The target is the proteinase inhibitor I42 chagasin domain-containing protein from Actinomycetes.

Target sequence (residues named without a prefix): MADYVIEHAAAEVELETKPGETVLVVLEENATTGFRWAVAVAEGPVETVSSEYSPSAPGRPGAGGSREICLRTTRSGAAHVRLELARSWSGEIVDTMQITLRVS

Starting antibody Fv (H: for heavy, L: for light, each chain numbered sequentially): VH: QVQLQQSGADLVRPGASVKLSCTASGFTFYNAFMHWVKQRPEQGLEWIGRIIPRQGSTKYAPKFQDKATLTADTSSNTAYLQLSSLTSEDTAVYYCGRSLDLKSWGQGTTLTVSS VL: DIVMTQSQKLMSTSVGDRVSITCKASQIDGNFVAWYQQKPGQSPKPLIYLASSRHTGVPDRFTGSGSGTDFTLTINNVQSDDLADYFCLQYFTDPYTFGAGTKLELK

Computed backbone of the complex, before any changes:
């Protein structure tokens, strides 16, 4: 279980964490569109632990799934993470999310 | 468009308590750091503390630990600063601010403590 | 507590000049410094964060710099609209602390 769970309902989220704590970011993603959430910028004492996709429930073909990106804070300071929903072959970005972490 | 709308000026007696408000729009209040800052002409700007609505946590500057209480109401997107046992030293302009680096500020609330 | 020292309380300048306002932190590890402009009767206006990053809408003539404990706000091509008080803030550690301010005025 992650220490914090963030859903993509807002463009910006700020959290205070302790070193070593994890943040799970839950994002809507439809694999059939070719757009994928990825960490575009990660500055400061933060690392990406995992990125996992969960398709929609059986019986709903074409419905969107979810992307779960797990971040871990490493040491005291401030961290800035920008996530982008982009299509790799075009470079088109259609959504972003900013996460600010104060690690203390 | 981010806005922090603060409550109007207040005149109160020494020994009383007051509760100042800061209502947020244009961003997700639940997800933001909310700060309070005191300003007096000869003492400059002093950070009172912050509240993080998502986490329900507060942090105070030591000199305000026994003076100030920060609360937040996520249903109304409003942060509150309560000041207790008021004295003339509490006469000041009070600002709310948002984000780690105080990148948005309210218009300020003038508090006058007078007998 | 970190003390933020703005050694110049008042600076006189002319339109078109270049002005540098300094702020020294008693202790800081990193560039967690912000700069604000304040005019009489108004709330502070954010200019710079992370020592050198401009907020959206802030003119390019405002630049921030710094290394170690010494931080500088530089105003190039000063305009009459730039006459104000300027404050630094450290947000490296709690409590947040502000400089005492530098007032910029025309000669």

Every structure and binding outcome here is a computed prediction, plausible perhaps, but never measured.

Round 1. In the starting design, our first incumbent, H:Ala32 grazes Glu14, H:Arg54 rests on Leu15 and L:Phe32 lies against Ala78. How is binding affected by H:Ala32→Ser + H:Arg54→Lys + L:Phe32→Asn?

Prediction: Negatively, so the incumbent stays. H:Ser32 still grazes Glu14, and H:Lys54 reaches Val13 as well as Leu15, but L:Asn32 scarcely meets Ala78. Trading an aromatic ring for a small amide at a nonpolar contact is a plausible cost.

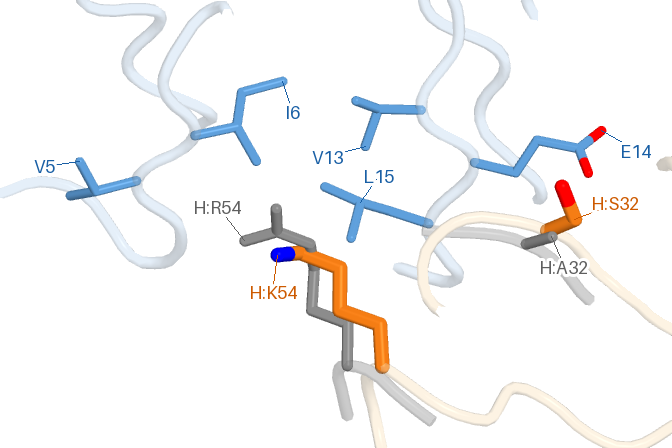
H:Arg54→Lys and H:Ala32→Ser near Val13, Glu14 and Leu15, with old side chains gray, new ones orange and target residues blue. These views use one predicted model apiece and draw its polar contacts as dashes; only those that persist from model to model count as bonds in the text.

Round 2. H:Asn31 touches Val13 and pairs backbones with Glu14, which H:Ala32 grazes. H:Phe33 hydrogen-bonds to Glu14 through its backbone and covers Glu14, Leu15, Glu16 and Arg102. Does binding survive H:Asn31→Lys + H:Ala32→Lys + H:Phe33→His intact?

Prediction: No, it weakens greatly. Neither lysine finds a salt bridge, and the backbone pairing disappears. H:His33 hydrogen-bonds to Glu14 but lacks the phenyl ring's broad packing. Positive charge near glutamates apparently cannot make up for a poorer fit.

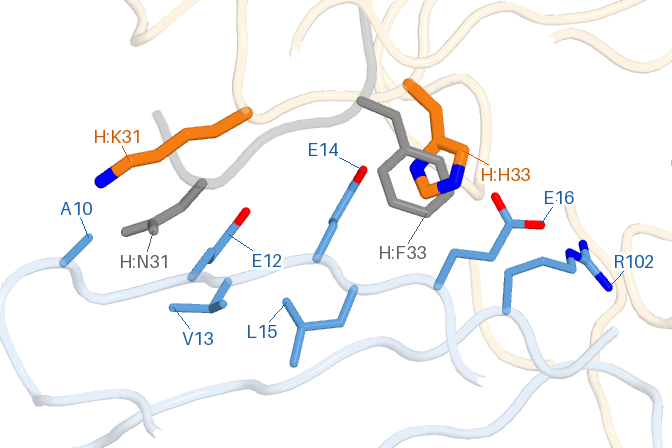
H:Phe33→His and H:Asn31→Lys beside Val13, Glu14, Leu15, Glu16 and Arg102.

Round 3. H:Arg54 rests on Leu15, and L:Tyr96 only brushes Arg102. Should H:Arg54→Lys + L:Tyr96→Leu be considered a gain-of-binding variant?

Prediction: Yes, it gains binding and becomes the incumbent. Both new residues keep the old contacts, which therefore explain little. Elsewhere, L:Asp29 gains a salt bridge to Arg75 and L:Phe32 reaches Glu43 and Gly44, while H:Thr28 eases off Ala10. The light chain may be settling closer to the target.

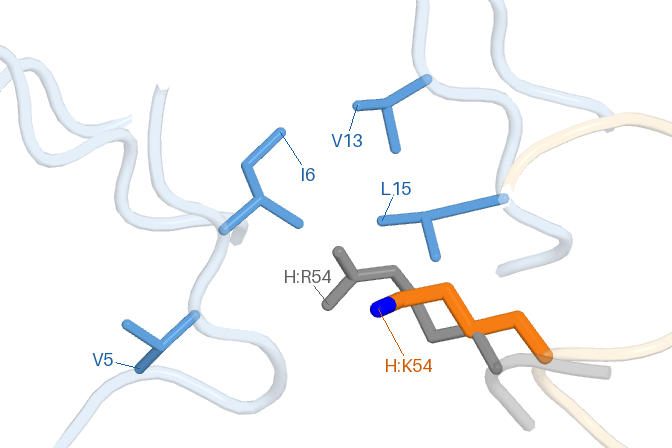
H:Arg54→Lys near Val13 and Leu15.

Round 4. H:Phe29 has no stable target contact, H:Ala32 grazes Glu14 and L:Gly30 skims Glu43. What does H:Phe29→Leu + H:Ala32→Phe + L:Gly30→Asp do to binding?

Prediction: It impairs binding. H:Phe32 lies against Glu12 and Glu14, but H:Leu29 and L:Asp30 make no lasting contact, and L:Leu50 loses its packing with Glu43. An added acid near Glu43 may be unwelcome, or H:Phe29 may have supported its own loop.

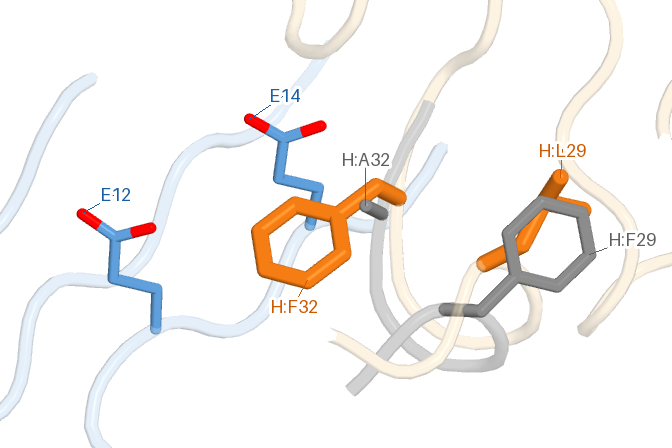
H:Ala32→Phe and H:Phe29→Leu, shown with Glu12 and Glu14.

Round 5. H:Ser99 hydrogen-bonds to Glu14, while L:Ser53 has no regular partner. L:Phe92 rests on Gly77, and its backbone bonds to Ala78 and Arg102. Would you expect H:Ser99→Gly + L:Ser53→Glu + L:Phe92→Asp to loosen the binder's hold?

Prediction: No, the hold is about the same, and the incumbent stays. H:Gly99 loses the hydrogen bond, L:Glu53 brushes Arg82, and L:Asp92 keeps only the backbone bond to Arg102. The lost contacts seem either dispensable or offset.

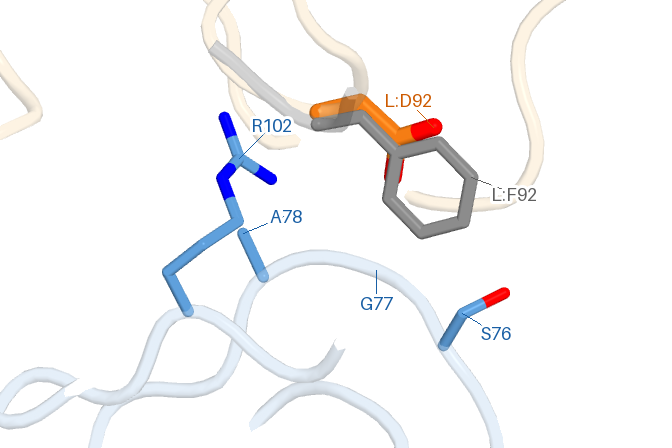
L:Phe92→Asp beside Gly77, Ala78 and Arg102.

Round 6. H:Asn31 meets Val13 and Glu14, L:Phe32 spans Glu43, Gly44, Ala78 and Ala79, and L:Phe92 meets Gly77, Ala78 and Arg102. Does the H:Asn31→Asp + L:Phe32→Met + L:Phe92→Ile variant hold the target more tightly?

Prediction: Seemingly not; its grip loosens sharply. H:Asp31 retains only the Glu14 backbone bond, L:Met32 only the alanines, and L:Ile92 only the bond to Arg102. Thinning the packing in several places at once probably adds up.

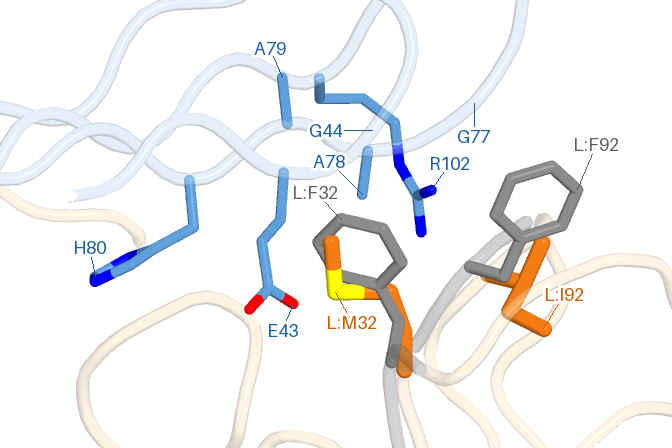
L:Phe32→Met and L:Phe92→Ile near Glu43, Gly44, Gly77, Ala78 and Arg102.

Round 7. H:Ile52 lies against Glu16, L:Ser53 has no regular partner, and L:Asp94 forms a salt bridge with Arg102. How is binding affected by H:Ile52→Leu + L:Ser53→Glu + L:Asp94→Glu?

Prediction: Positively, and all three substitutions are carried forward. H:Leu52 settles on Leu15, and nearby H:Ser57 gains a hydrogen bond to Glu16. The longer L:Glu94 keeps the salt bridge and also lies along Arg102. Either adjustment could help, whereas L:Glu53, without a stable contact, may be a passenger.

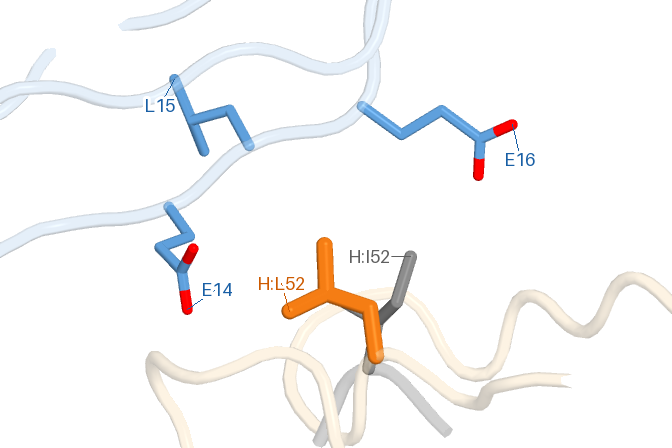
H:Ile52→Leu beside Glu14, Leu15 and Glu16.

Round 8. H:Ala32 grazes Glu14, while salt bridges join H:Arg50 to Glu16 and L:Glu94 to Arg102. Does binding survive H:Ala32→Asn + H:Arg50→Glu + L:Glu94→Tyr intact?

Prediction: No, it weakens. H:Asn32 adds no contact, H:Glu50 bridges to Arg102, and L:Tyr94 touches and hydrogen-bonds to that same arginine. Arg102 remains well served, but Glu16 loses its positive partner, which is a likely cost.

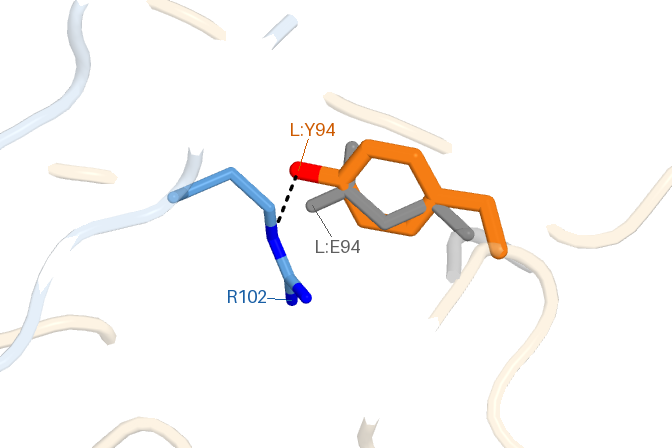
L:Glu94→Tyr beside Arg102.

Round 9. H:Arg50 pairs with Glu16 and H:Arg98 with Glu12, while L:Leu50 rests on Glu43 and His80. Should H:Arg50→Lys + H:Arg98→Asp + L:Leu50→Tyr be considered a gain-of-binding variant?

Prediction: No, it loses binding. H:Lys50 preserves the Glu16 salt bridge, though close to the positive Arg102. H:Asp98 lets go of Glu12, and L:Tyr50 keeps only Glu43. Reversing a charge that faced a glutamate is the leading suspect, although it is not tested alone.

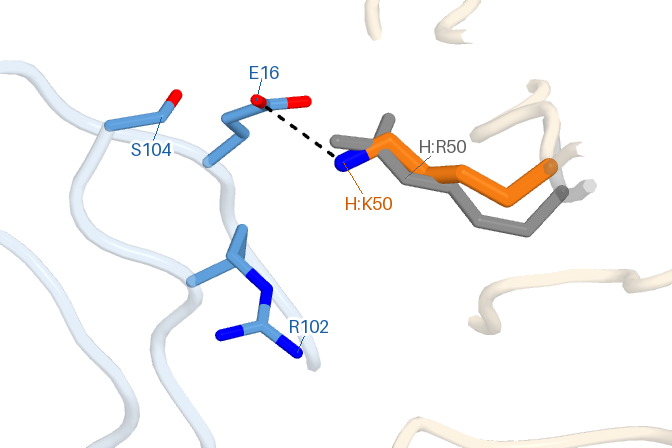
H:Arg50→Lys near Glu16 and Arg102.

Round 10. H:Thr28, H:Ala32 and L:Leu96 make only glancing contact with Ala10, Glu14 and Arg102, respectively. What does H:Thr28→Val + H:Ala32→Val + L:Leu96→Glu do to binding?

Prediction: It leaves binding essentially unchanged and is not kept. H:Val28 remains peripheral, H:Val32 presses against Glu14, and L:Glu96 forms a salt bridge with Arg102. That arginine already pairs with L:Glu94, so another acid may barely repay the cost of shedding its water.

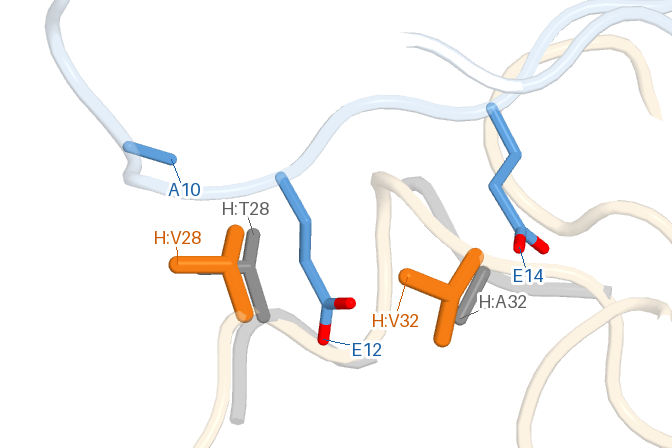
H:Ala32→Val and H:Thr28→Val near Ala10, Glu12 and Glu14.

Round 11. H:Ser99 now only brushes Glu14. L:Phe92 covers Gly77 and Ala78, with backbone bonds to Ala78 and Arg102. Would you expect H:Ser99→Gly + L:Phe92→Asp to loosen the hold?

Prediction: No, the hold is much the same, and the incumbent stays. H:Gly99 still brushes Glu14, and L:Asp92 gives up the packing while keeping both backbone bonds. As in round 5, this ring seems dispensable, perhaps because the position works largely through its main chain.

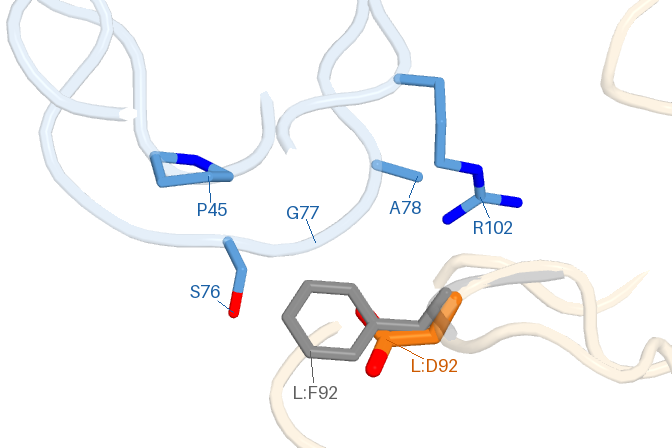
L:Phe92→Asp near Pro45, Gly77, Ala78 and Arg102.

Round 12. Glu16 receives a salt bridge from H:Arg50, a hydrogen bond from H:Ser57, and packing plus a bond to its backbone from H:Gln55. Does the H:Arg50→Tyr + H:Gln55→Val + H:Ser57→His variant hold on more tightly?

Prediction: Seemingly not; its grip becomes far looser. H:His57 still bonds to Glu16, but H:Tyr50 hardly reaches it and H:Val55 disengages. H:Leu52 and H:Lys54 also slip off Leu15. The likely cause is the dismantled polar network, since tyrosine carries no charge and valine's side chain cannot hydrogen-bond.

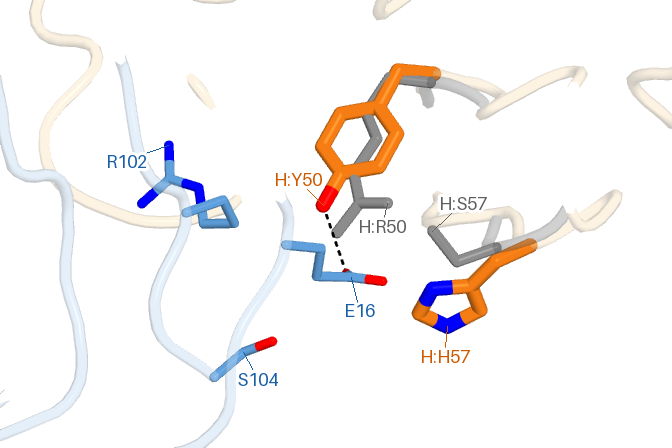
H:Arg50→Tyr and H:Ser57→His near Glu16 and Arg102.

Round 13. H:Leu100 sits against the target's Thr100 and Arg102, its backbone bonded to Glu14. L:Phe92 meets Gly77, Ala78 and Arg102. How is binding affected by H:Leu100→Phe + L:Phe92→Asp?

Prediction: Negatively. H:Phe100 loses Thr100, L:Asp92 keeps only its Arg102 bond, and L:Glu94 no longer lies along Arg102. A new salt bridge from L:Glu53 to Arg82 does not compensate. Since L:Asp92 is tolerated in other combinations, a poorly fitting ring at H:100 is the likelier cause.

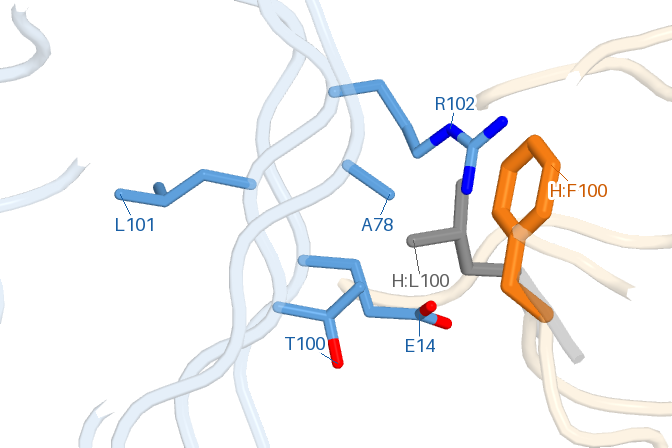
H:Leu100→Phe among the target's Glu14, Thr100 and Arg102.

Round 14. H:Lys54 rests on Leu15, H:Ser99 brushes Glu14, and L:Phe32 spans Glu43, Gly44, Ala78 and Ala79. Does binding survive H:Lys54→Phe + H:Ser99→Arg + L:Phe32→Leu intact?

Prediction: No, it weakens. H:Phe54 keeps Leu15, and H:Arg99 gains packing and a salt bridge to Glu12, but L:Leu32 reaches only Ala78. The lost aromatic coverage probably outweighs an extra partner for an already paired glutamate.

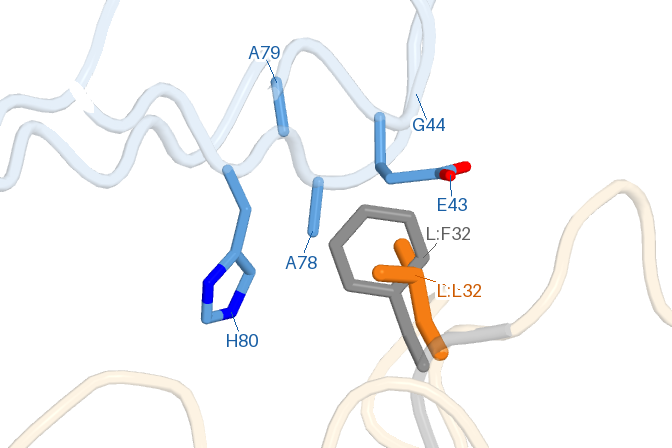
L:Phe32→Leu near Glu43, Gly44, Ala78 and Ala79.

Round 15. H:Thr28 skims Ala10, H:Phe33 covers Glu14, Leu15 and Arg102, and L:Phe32 spans Glu43, Gly44, Ala78 and Ala79. Should H:Thr28→Leu + H:Phe33→Asp + L:Phe32→Leu be considered a gain-of-binding variant?

Prediction: No, it loses a great deal of binding. H:Leu28 stays peripheral, and L:Leu32 again keeps only Ala78. H:Asp33 bridges to Arg102 but sits beside the negative Glu14, and the backbones of L:Tyr91 and L:Phe92 release Arg102. Charge repulsion and a disturbed arginine plausibly compound the loss of both rings.

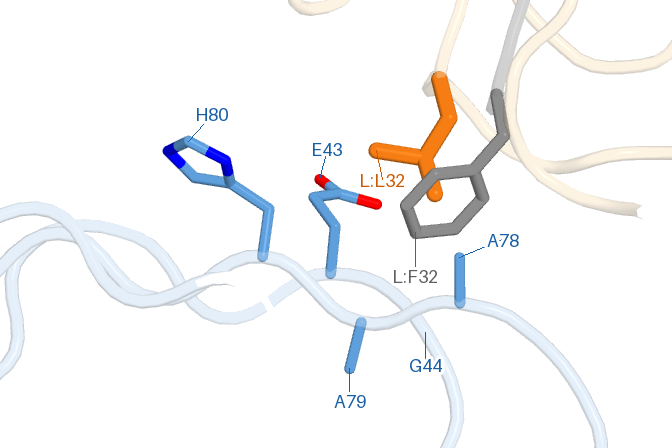
L:Phe32→Leu, shown with Glu43, Gly44, Ala78, Ala79 and His80.

Round 16. H:Ala32 and H:Ser99 both graze Glu14, and L:Asn31 skims Glu43. What does H:Ala32→Tyr + H:Ser99→Gly + L:Asn31→Lys do to binding?

Prediction: It enhances binding, giving a new incumbent. H:Tyr32 lies against Glu12 and Glu14 and hydrogen-bonds to Glu12, which the phenyl ring of round 4 cannot do. L:Lys31 forms a salt bridge with Glu43, while H:Gly99 still grazes Glu14. Elsewhere, H:Phe33 reaches Glu16 and L:Phe92 reaches Pro45. The new polar partners probably help, despite H:Asp101 approaching the like-charged Glu14, but their shares cannot be separated.

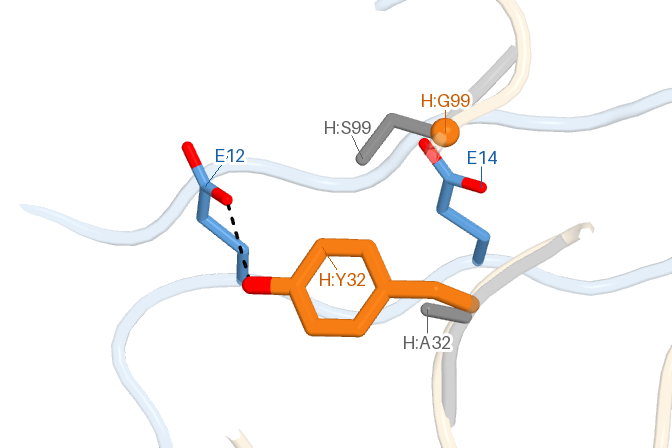
H:Ala32→Tyr and H:Ser99→Gly beside Glu12 and Glu14.

Round 17. H:Leu100 meets Glu14, Thr100 and Arg102, L:Asp29 pairs with Arg75, and L:Phe32 spans Glu43, Gly44, Ala78 and Ala79. Would you expect H:Leu100→Ile + L:Asp29→Glu + L:Phe32→Tyr to loosen the hold?

Prediction: No, the hold is about unchanged, and the incumbent stays. H:Ile100 and L:Glu29 keep the old partners. L:Tyr32 rests on Ala78 and His80, hydrogen-bonding to His80 and to the backbones of Glu43 and Ala78. Each substitution preserves its chemical class, and the new bonds may balance the lost packing.

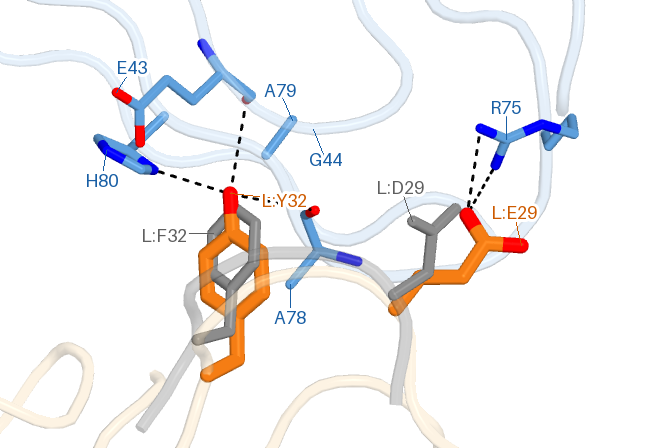
L:Phe32→Tyr and L:Asp29→Glu near Glu43, Arg75, Ala78 and His80.

Round 18. H:Phe33 covers Glu14, Leu15, Glu16 and Arg102, while L:Phe92 lies over Pro45, Gly77 and Ala78. Does the H:Phe33→Tyr + L:Phe92→Ile variant hold on more tightly?

Prediction: Seemingly not; its grip loosens. H:Tyr33 gains a hydrogen bond to the Leu15 backbone but loses Glu16. L:Ile92 keeps its backbone bonds and sheds its packing. Aspartate sheds packing there without evident harm, so the added hydroxyl or isoleucine's branched shape may be responsible.

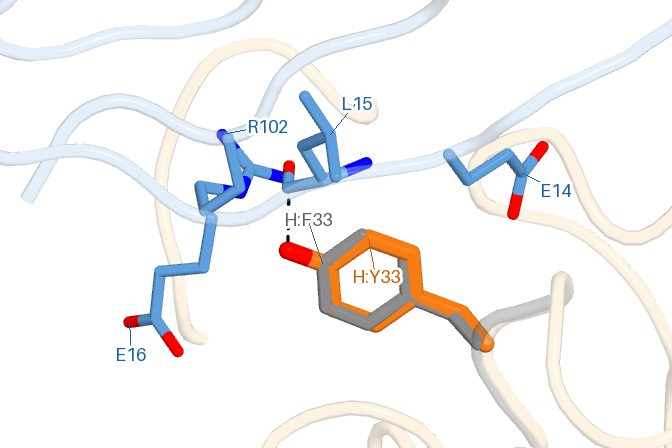
H:Phe33→Tyr among Glu14, Leu15, Glu16 and Arg102.

The best design overall comes from round 16 and is predicted to bind far better than the start, with a confidently modelled interface. It carries H:Ala32→Tyr + H:Ile52→Leu + H:Arg54→Lys + H:Ser99→Gly + L:Asn31→Lys + L:Ser53→Glu + L:Asp94→Glu + L:Tyr96→Leu.

Final sequence: VH: QVQLQQSGADLVRPGASVKLSCTASGFTFYNYFMHWVKQRPEQGLEWIGRILPKQGSTKYAPKFQDKATLTADTSSNTAYLQLSSLTSEDTAVYYCGRGLDLKSWGQGTTLTVSS VL: DIVMTQSQKLMSTSVGDRVSITCKASQIDGKFVAWYQQKPGQSPKPLIYLASERHTGVPDRFTGSGSGTDFTLTINNVQSDDLADYFCLQYFTEPLTFGAGTKLELK

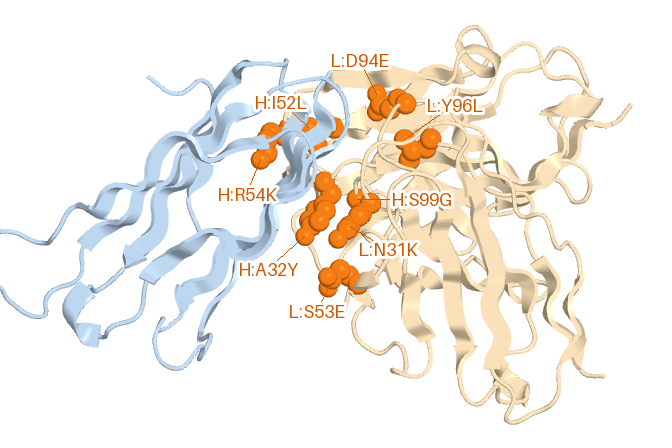
The final complex, with the target pale blue, the binder pale orange and side chains that differ from the start as orange spheres.

What does this target want from a binder? Because the substitutions come in groups, preferences at single positions are inferences. The predictions favor positive and hydrogen-bonding partners along the target's acidic strand: H:Arg98, H:Lys103 and H:Tyr32 for Glu12, and H:Arg50, H:Gln55 and H:Ser57 for Glu16. Between them, Glu14 takes bonds from the binder's backbone. On the light chain they favor complementary charges, with L:Glu94 facing Arg102, L:Lys31 facing Glu43 and an acid at L:29 facing Arg75.

For packing, they favor phenylalanine at H:33, phenylalanine or tyrosine at L:32 over Ala78, leucine at H:52 against Leu15, and leucine or isoleucine at H:100. They disfavor replacing H:Phe33, removing the ring at L:32, placing a ring at H:100, and putting acids at H:50 or H:98. Extra salt bridges to already paired target residues bring no evident predicted gain, so they are a poor trade for existing packing.